# Shaping a nanobody against a YppF-like protein

How does a binder cover a surface where oily and charged side chains sit side by side? Burying hydrophobic groups generally helps, but taking water away from a charge is costly unless a partner replaces it. This site on a YppF-like protein from Anaerobacillus poses that problem across its helices and loops.

The target sequence: MIVKMLIEKYILDKNDKPVNVNQLLDYATLCYVNNQLTIWQYKSLVKELMLRGATKPEFYFEELTPELTLQ

The starting nanobody: QVQLQESGGGLVQTGGSLRLSCKASGRTSGIRFMAWSRQAPGKQREFVASIFPYYGDTYYSGSVKGRFTVSRDNAKETVYLQMNDLKPEDSAVYYCAAVAGPGADSPHGLPLYWGRGTQVTVSS

A model of the two together, with the target as the first chain:
Amino acid sequence: MIVKMLIEKYILDKNDKPVNVNQLLDYATLCYVNNQLTIWQYKSLVKELMLRGATKPEFYFEELTPELTLQ
Amino acid sequence: QVQLQESGGGLVQTGGSLRLSCKASGRTSGIRFMAWSRQAPGKQREFVASIFPYYGDTYYSGSVKGRFTVSRDNAKETVYLQMNDLKPEDSAVYYCAAVAGPGADSPHGLPLYWGRGTQVTVSS
Repeated sequence: MIVKMLIEKYILDKNDKPVNVNQLLDYATLCYVNNQLTIWQYKSLVKELMLRGATKPEFYFEELTPELTLQ
Repeated sequence: QVQLQESGGGLVQTGGSLRLSCKASGRTSGIRFMAWSRQAPGKQREFVASIFPYYGDTYYSGSVKGRFTVSRDNAKETVYLQMNDLKPEDSAVYYCAAVAGPGADSPHGLPLYWGRGTQVTVSS
């Protein structure tokens, strides 16, 4: 599966466009654990999304860092 | 290694509401998102809802969309499933799941970590 097809599926499911590559990586991971993607399709999507700037998760329950930059 | 503990299940009448909780303990590094699934007797486990770490992003199965709301409390390391307008077909064991990584650690496409489940029974 290519990223273009993932975006189309995202839009159909969410009825909205993705605005961040991490939304697409999260969605691809959801599709994979729901058996909608093979391991090979998932690994290919992960590699491509990382190249487009997707990031590894840090800690799920951590606060957003924007408050740490306020003066 | 994360451990998950569900609570809040019980018996409720059709049209009623319940709130499930999933308390996460241990190390949550590498967790990409948290989700709820459910399994009724004689049926396969099915996806219910997921909640992602940033942007307030959520996703729901068609059967619960508009009735169920997933949310989280980061300070308590807890994810919730608010279930409204419950129907008999919602009766199931509800499982919390934590989904990790890019997927290399999930040998059969399953989430890395599951809770023990909590029973929800909706009477007519």

All structures and outcomes here are computed rather than measured. Numbering is sequential along each chain, with no antibody scheme. Target residues are always labelled as such; the rest belong to the binder, whose binding loops are CDR1, CDR2 and CDR3. Each step modifies the running best, and its replacements carry forward only if it comes out ahead.

Step 1. What does R32→Y/G56→Q do? In CDR1, R32 lies against target L25, forms a salt bridge with target D26 and hydrogen-bonds to the backbone of target T55. G56 in CDR2 has no lasting contact. Result: the pair is predicted to be beneficial and is kept. The binder shifts, Y32 hydrogen-bonds to target Y42 and meets target K56, and I31 gains a backbone hydrogen bond to target Y60. Q56 finds no partner, so Y32 is the likelier contributor, though neither is tested alone.

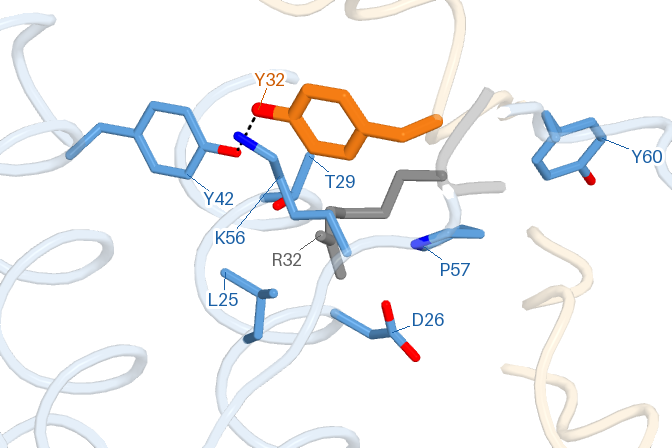
R32→Y near target D26, Y42 and K56, with the old side chain gray, the new one orange and target residues blue. Here and below, any dashes link polar atoms that lie close in one sampled model; some don't hold up in repeat predictions, and the text doesn't count them.

Step 2. How does T28→N/F33→V fare in CDR1? T28 grazes target F59, while F33 rests on target T29, L30 and V33. Result: the modelled interaction gets weaker. In a shifted pose, N28 brushes target Y60, the new valine reaches only target T29, and I31 and M34 lose their packing against target Y60. Valine may be too small to cover the ring's patch.

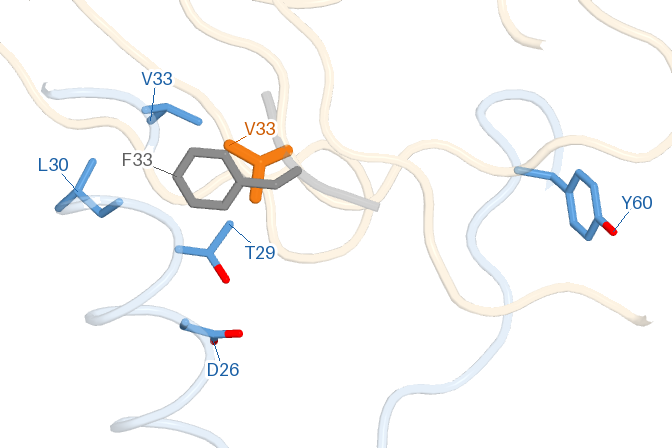
F33→V beside target T29, L30 and V33.

Step 3. What follows from P53→R? This CDR2 proline sits against target P57 and Y60. Result: the design comes out behind in the prediction. R53 meets target E58, but the binder moves, parting I31 from target Y60 and framework A24 from target F61. Proline's compact, rigid ring probably seats CDR2 against the target loop better than a long, flexible chain can.

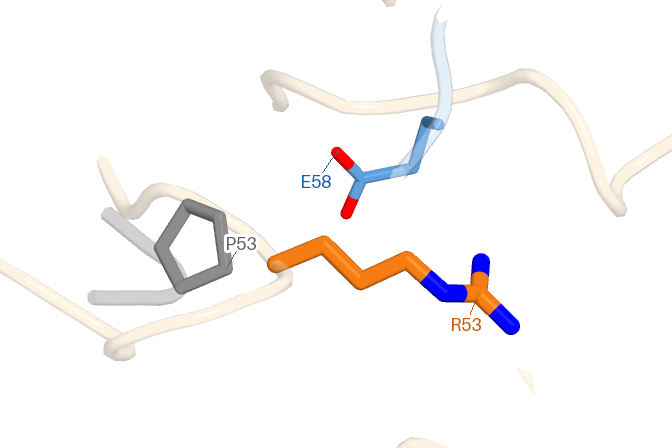
P53→R beside target E58, with the old binder laid onto the new pose.

Step 4. What about I51→L/P53→D in CDR2? The backbone of I51 hydrogen-bonds to target Y60, and P53 contacts target P57 and Y60. Result: the pair is computed to be strongly unfavorable, and no reliable binding arrangement emerges. Losing the proline while adding an acid near target E58 is a plausible cause, although leucine's different branching may also matter.

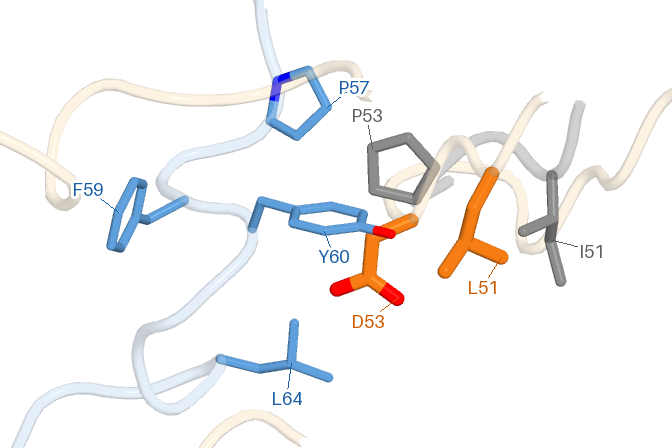
I51→L/P53→D with target P57, F59 and Y60.

Step 5. How does the site respond to I31→G/F52→W? I31 in CDR1 holds target Y60 through packing and a backbone hydrogen bond, and F52 in CDR2 covers target D26 and L30. Result: the design falls far behind in the prediction and cannot be placed with confidence. Glycine may loosen CDR1, tryptophan may crowd the target helix, or both.

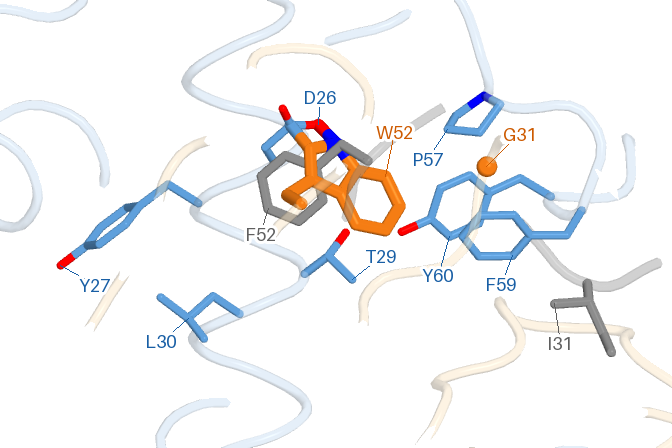
I31→G/F52→W with target D26, L30 and Y60.

Step 6. What happens with Y54→R? This CDR2 tyrosine touches target N22 and P57 and hydrogen-bonds to target T55. Result: the modelled interaction gets stronger, and R54 joins the running best. Arginine keeps the contact with target N22 and the bond to the backbone of target T55, and adds a salt bridge with target D26. The pose adjusts, with Y32 moving its hydrogen bond from target Y42 to target D26. The likely benefit is a positive partner for that acid, a role R32 fills in the starting design.

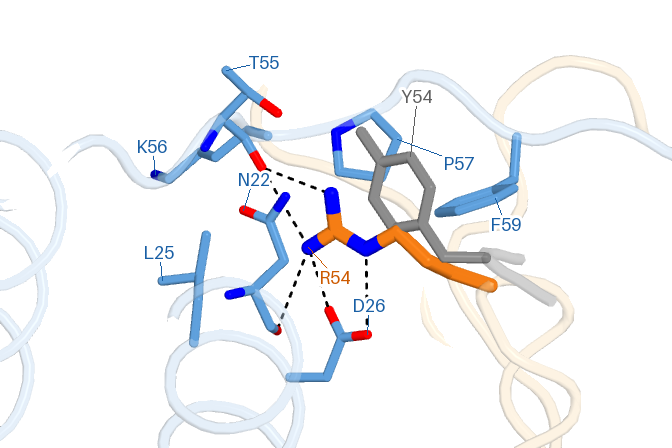
Y54→R among target N22, D26 and T55.

Step 7. Where does R54→K/Y55→N lead? R54 links target N22, D26 and T55, while neighboring Y55 hydrogen-bonds to target N20 and lies across target N22 and Q23. Result: the pair is predicted to be highly deleterious, leaving the pose uncertain. Keeping a positive charge is apparently insufficient here. Lysine lacks arginine's broad hydrogen-bonding head and asparagine lacks tyrosine's ring, and either loss could be responsible.

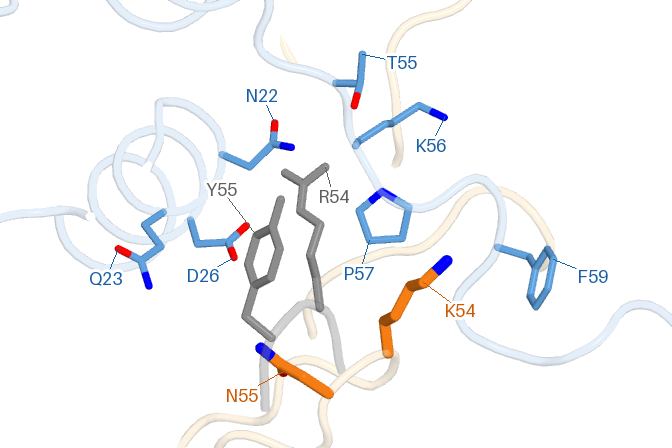
R54→K/Y55→N near target N22, Q23 and D26.

Step 8. What does reversing the charge with R54→E do? The arginine pairs with target D26 and bonds to the backbone of target T55. Result: the replacement is computed to be very unfavorable, with no dependable pose. Glutamate would be expected to repel target D26, and it cannot donate a hydrogen bond to a backbone carbonyl.

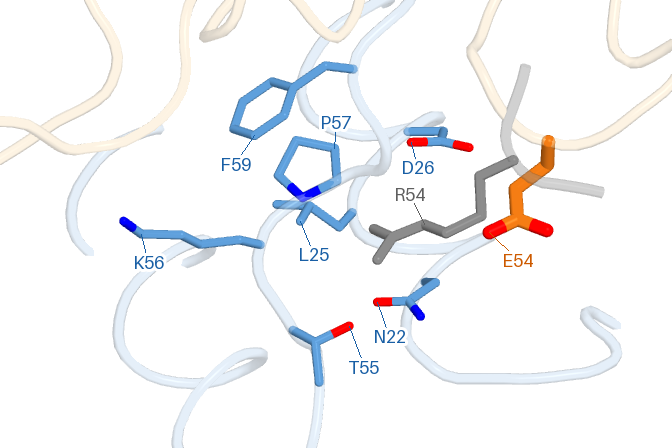
R54→E near target N22, D26 and T55.

Step 9. How does S29→Y/F33→I/R54→Q/Y59→W play out? S29 skims target F59, F33 touches target L30 and V33, and R54 pairs with target D26. Y59 in CDR2 nestles among target Y10, K14, Y27 and L30. Result: this design comes out far behind in the prediction. Y29 reaches target T65, I33 meets target T29, and W59 adds target D13. Q54, however, only brushes target E58, and Y55 loses its packing. The missing salt bridge is a reasonable suspect among several.

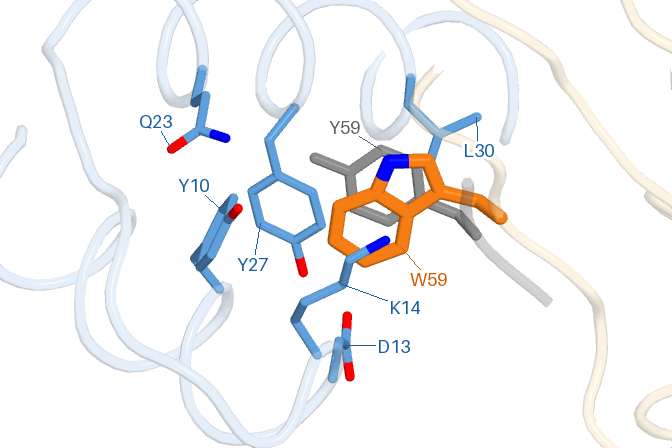
Y59→W among target Y10, D13, K14, Y27 and L30.

Step 10. What is the effect of H108→N? This CDR3 histidine leans on target K43. Result: the replacement is predicted to be neutral, so H108 stays. Asparagine makes the same contact, suggesting that histidine supplies nothing special here.

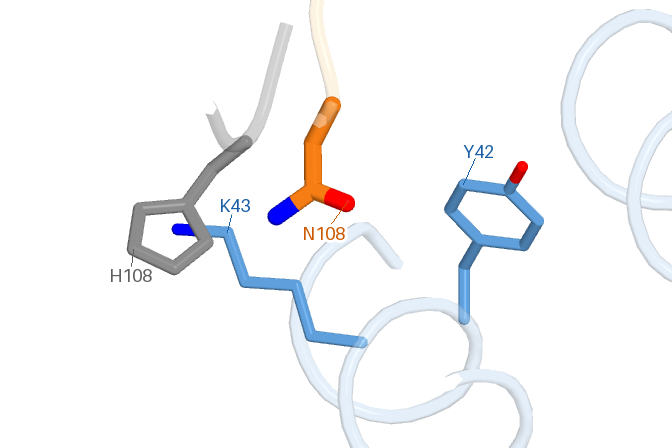
H108→N beside target Y42 and K43.

Step 11. And what of A104→P/H108→F in CDR3? A104 has no consistent target partner, and H108 touches target K43. Result: the pair comes out ahead in the prediction and carries forward. F108 spreads across target Y42, K43 and V46, which suggests that a hydrophobic ring suits this helical face. P104 makes no stable contact, but could contribute by stiffening the loop.

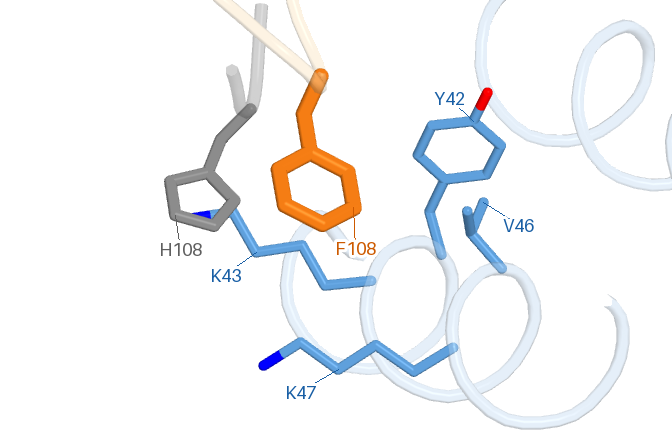
H108→F with target Y42, K43 and V46.

Step 12. What comes of S29→T/Y32→I/Y59→F/F108→W? S29 now touches target E63, and Y32 hydrogen-bonds to target D26 while contacting target T29, P57 and F59. Y59 sits among target Y10, K14, Y27 and L30, and F108 covers target Y42, K43 and V46. Result: the set is computed to be favorable and becomes the running best. T29 has no regular partner, I32 keeps only target P57 and F59, and both new rings retain their predecessors' neighbors. Elsewhere, D57 gains a salt bridge with target K14 and framework V79 meets target Y60. Hydrophobic fit may improve, but no single replacement can be credited.

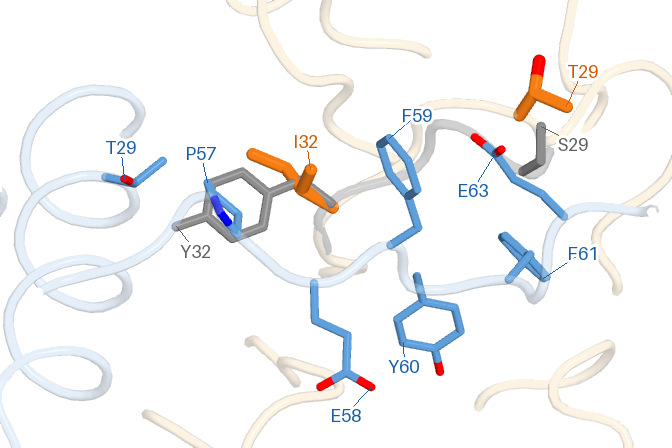
S29→T/Y32→I near target P57, F59 and E63.

Step 13. How does F52→Y/Y55→R turn out? F52 lies over target D26 and L30, and Y55 engages target N20, N22 and Q23. Result: the modelled interaction gets much weaker. The binder shifts, Y52 retains only target D26, and R55 finds no steady partner. R54 also loses its bond to the backbone of target K56. Lost ring packing at both positions probably contributes.

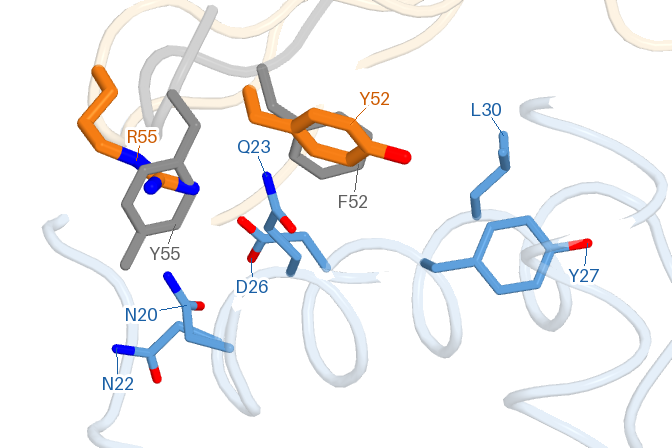
F52→Y/Y55→R with target N20, Q23, D26 and L30.

Step 14. What does T28→W/F52→N/R54→W/Y55→Q bring? T28 touches target F61, F52 covers target D26 and L30, and Y55 bonds to target N20. R54 pairs with target D26 and hydrogen-bonds to target N22, T55 and K56. Result: the set is predicted to be severely deleterious, and the model offers no trustworthy pose. Removing the salt bridge along with the rings at 52 and 55 likely dismantles much of the CDR2 interface.

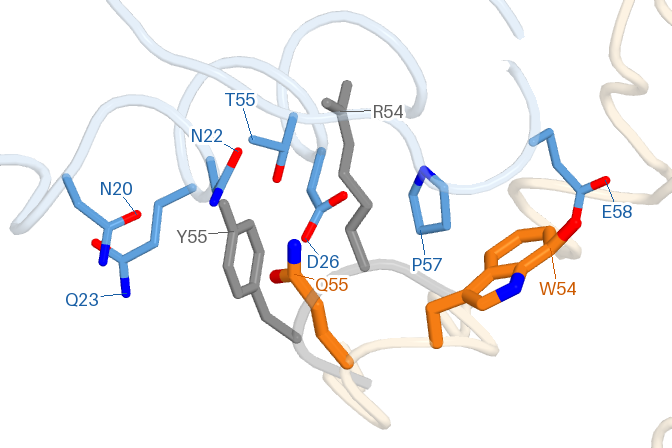
R54→W/Y55→Q near target N20, N22, D26 and T55.

Step 15. How does binder F59→W compare? The phenylalanine is surrounded by target Y10, K14, Y27 and L30. Result: the design comes out about level in the prediction, and binder F59 stays. Tryptophan keeps those neighbors and adds target D13, without evident benefit. This tolerance suggests that W59 is not the main problem in step 9.

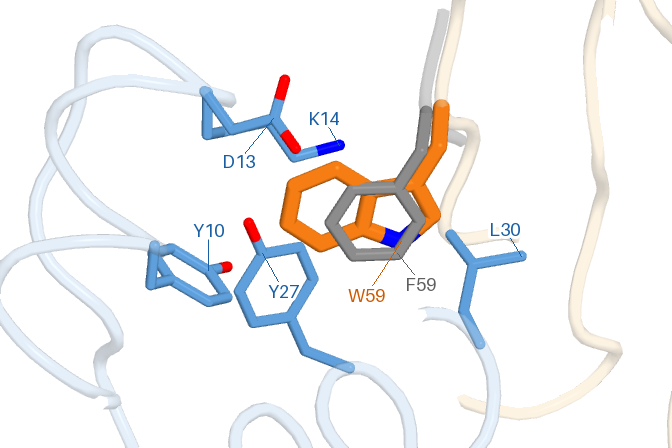
Binder F59→W among target Y10, D13, K14, Y27 and L30.

Step 16. What changes with V99→N? This CDR3 valine rests against target V33. Result: the replacement is computed to be strongly unfavorable. N99 still touches target V33, but L110 loses its own contact there, while N74 and E77 gain contacts with target F61. The probable cost is placing a polar amide against a side chain that cannot hydrogen-bond with it.

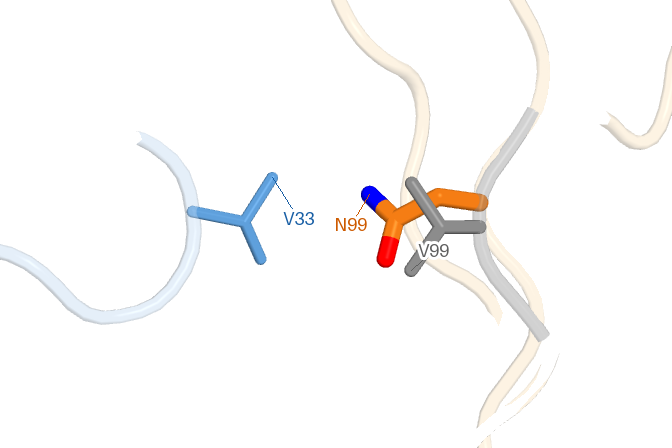
V99→N beside target V33.

Step 17. What is the outcome of F52→W/P53→L? F52 contacts target D26 and L30, and P53 now lies against target E58 and Y60. Result: the pair lands far behind in the prediction, without a credible pose. Both side chains grow, so crowding is possible, but there are no reliable contacts to confirm it.

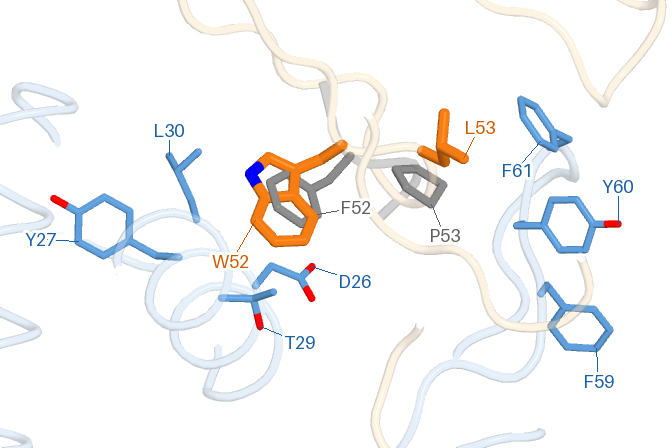
F52→W/P53→L with target D26, L30 and Y60.

Step 18. How does binder F59→M fare? The ring sits among target Y10, K14, Y27 and L30. Result: the modelled interaction becomes far weaker. Methionine reaches all the same residues plus target D13, and S50 meets target L30, while framework K65 loses its salt bridge with target D13. These contacts hardly explain so large a drop. Since tyrosine, phenylalanine and tryptophan are all tolerated, a flat, rigid ring may be what matters.

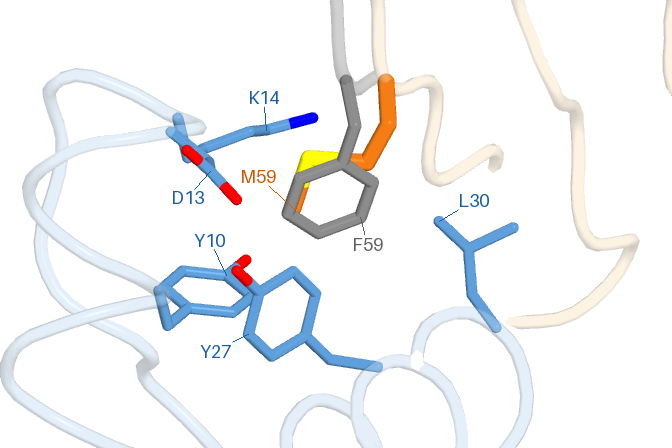
Binder F59→M among target Y10, D13, K14, Y27 and L30.

## The overall best design

The design from step 12 is the best overall, far ahead of the start in the prediction and with a confidently modelled interface. Built from steps 1, 6, 11 and 12, it carries S29→T/R32→I/Y54→R/G56→Q/Y59→F/A104→P/H108→W.

Its sequence: QVQLQESGGGLVQTGGSLRLSCKASGRTTGIIFMAWSRQAPGKQREFVASIFPRYQDTFYSGSVKGRFTVSRDNAKETVYLQMNDLKPEDSAVYYCAAVAGPGPDSPWGLPLYWGRGTQVTVSS

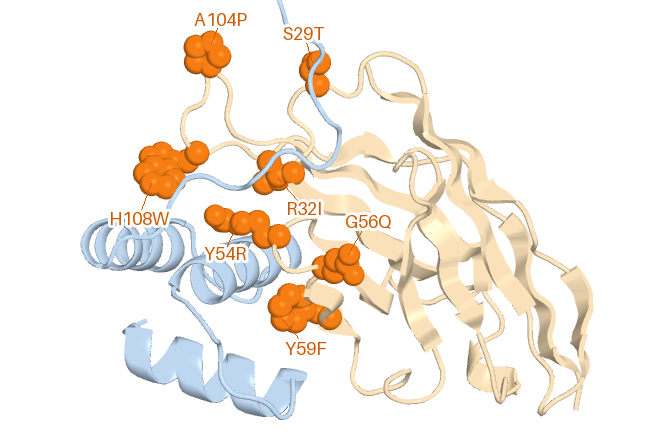
The whole final complex, with the target pale blue, the binder pale orange and side chains that differ from the start as orange spheres.

## What this target wants from a binder

The predictions favor a well-placed positive charge amid aromatic and hydrophobic packing. In CDR2, arginine at 54 pairs with target D26 and hydrogen-bonds to the target loop's backbone. Around it, the favored residues are F52 over target L30, a compact P53, and Y55 against target N20, N22 and Q23. Binder position 59 does best with an aromatic ring near target Y10 and Y27.

In CDR1, the favored design sets hydrophobic I31, I32 and M34 against the target loop from P57 to F61, with F33 on target L30 and V33. In CDR3, it keeps nonpolar V99 and L110 on target V33 and a large ring at 108 across target Y42, K43 and V46. The preferences at binder positions 31, 32, 33, 52 and 55, and for that large ring, rest on combined replacements and are less certain.

Single replacements show most clearly what the predictions disfavor: an acid at binder position 54, arginine at 53, methionine at 59 and a polar amide at 99. The last two keep their own contacts and still fall far behind, so a side chain's shape and polarity deserve as much attention as what it touches.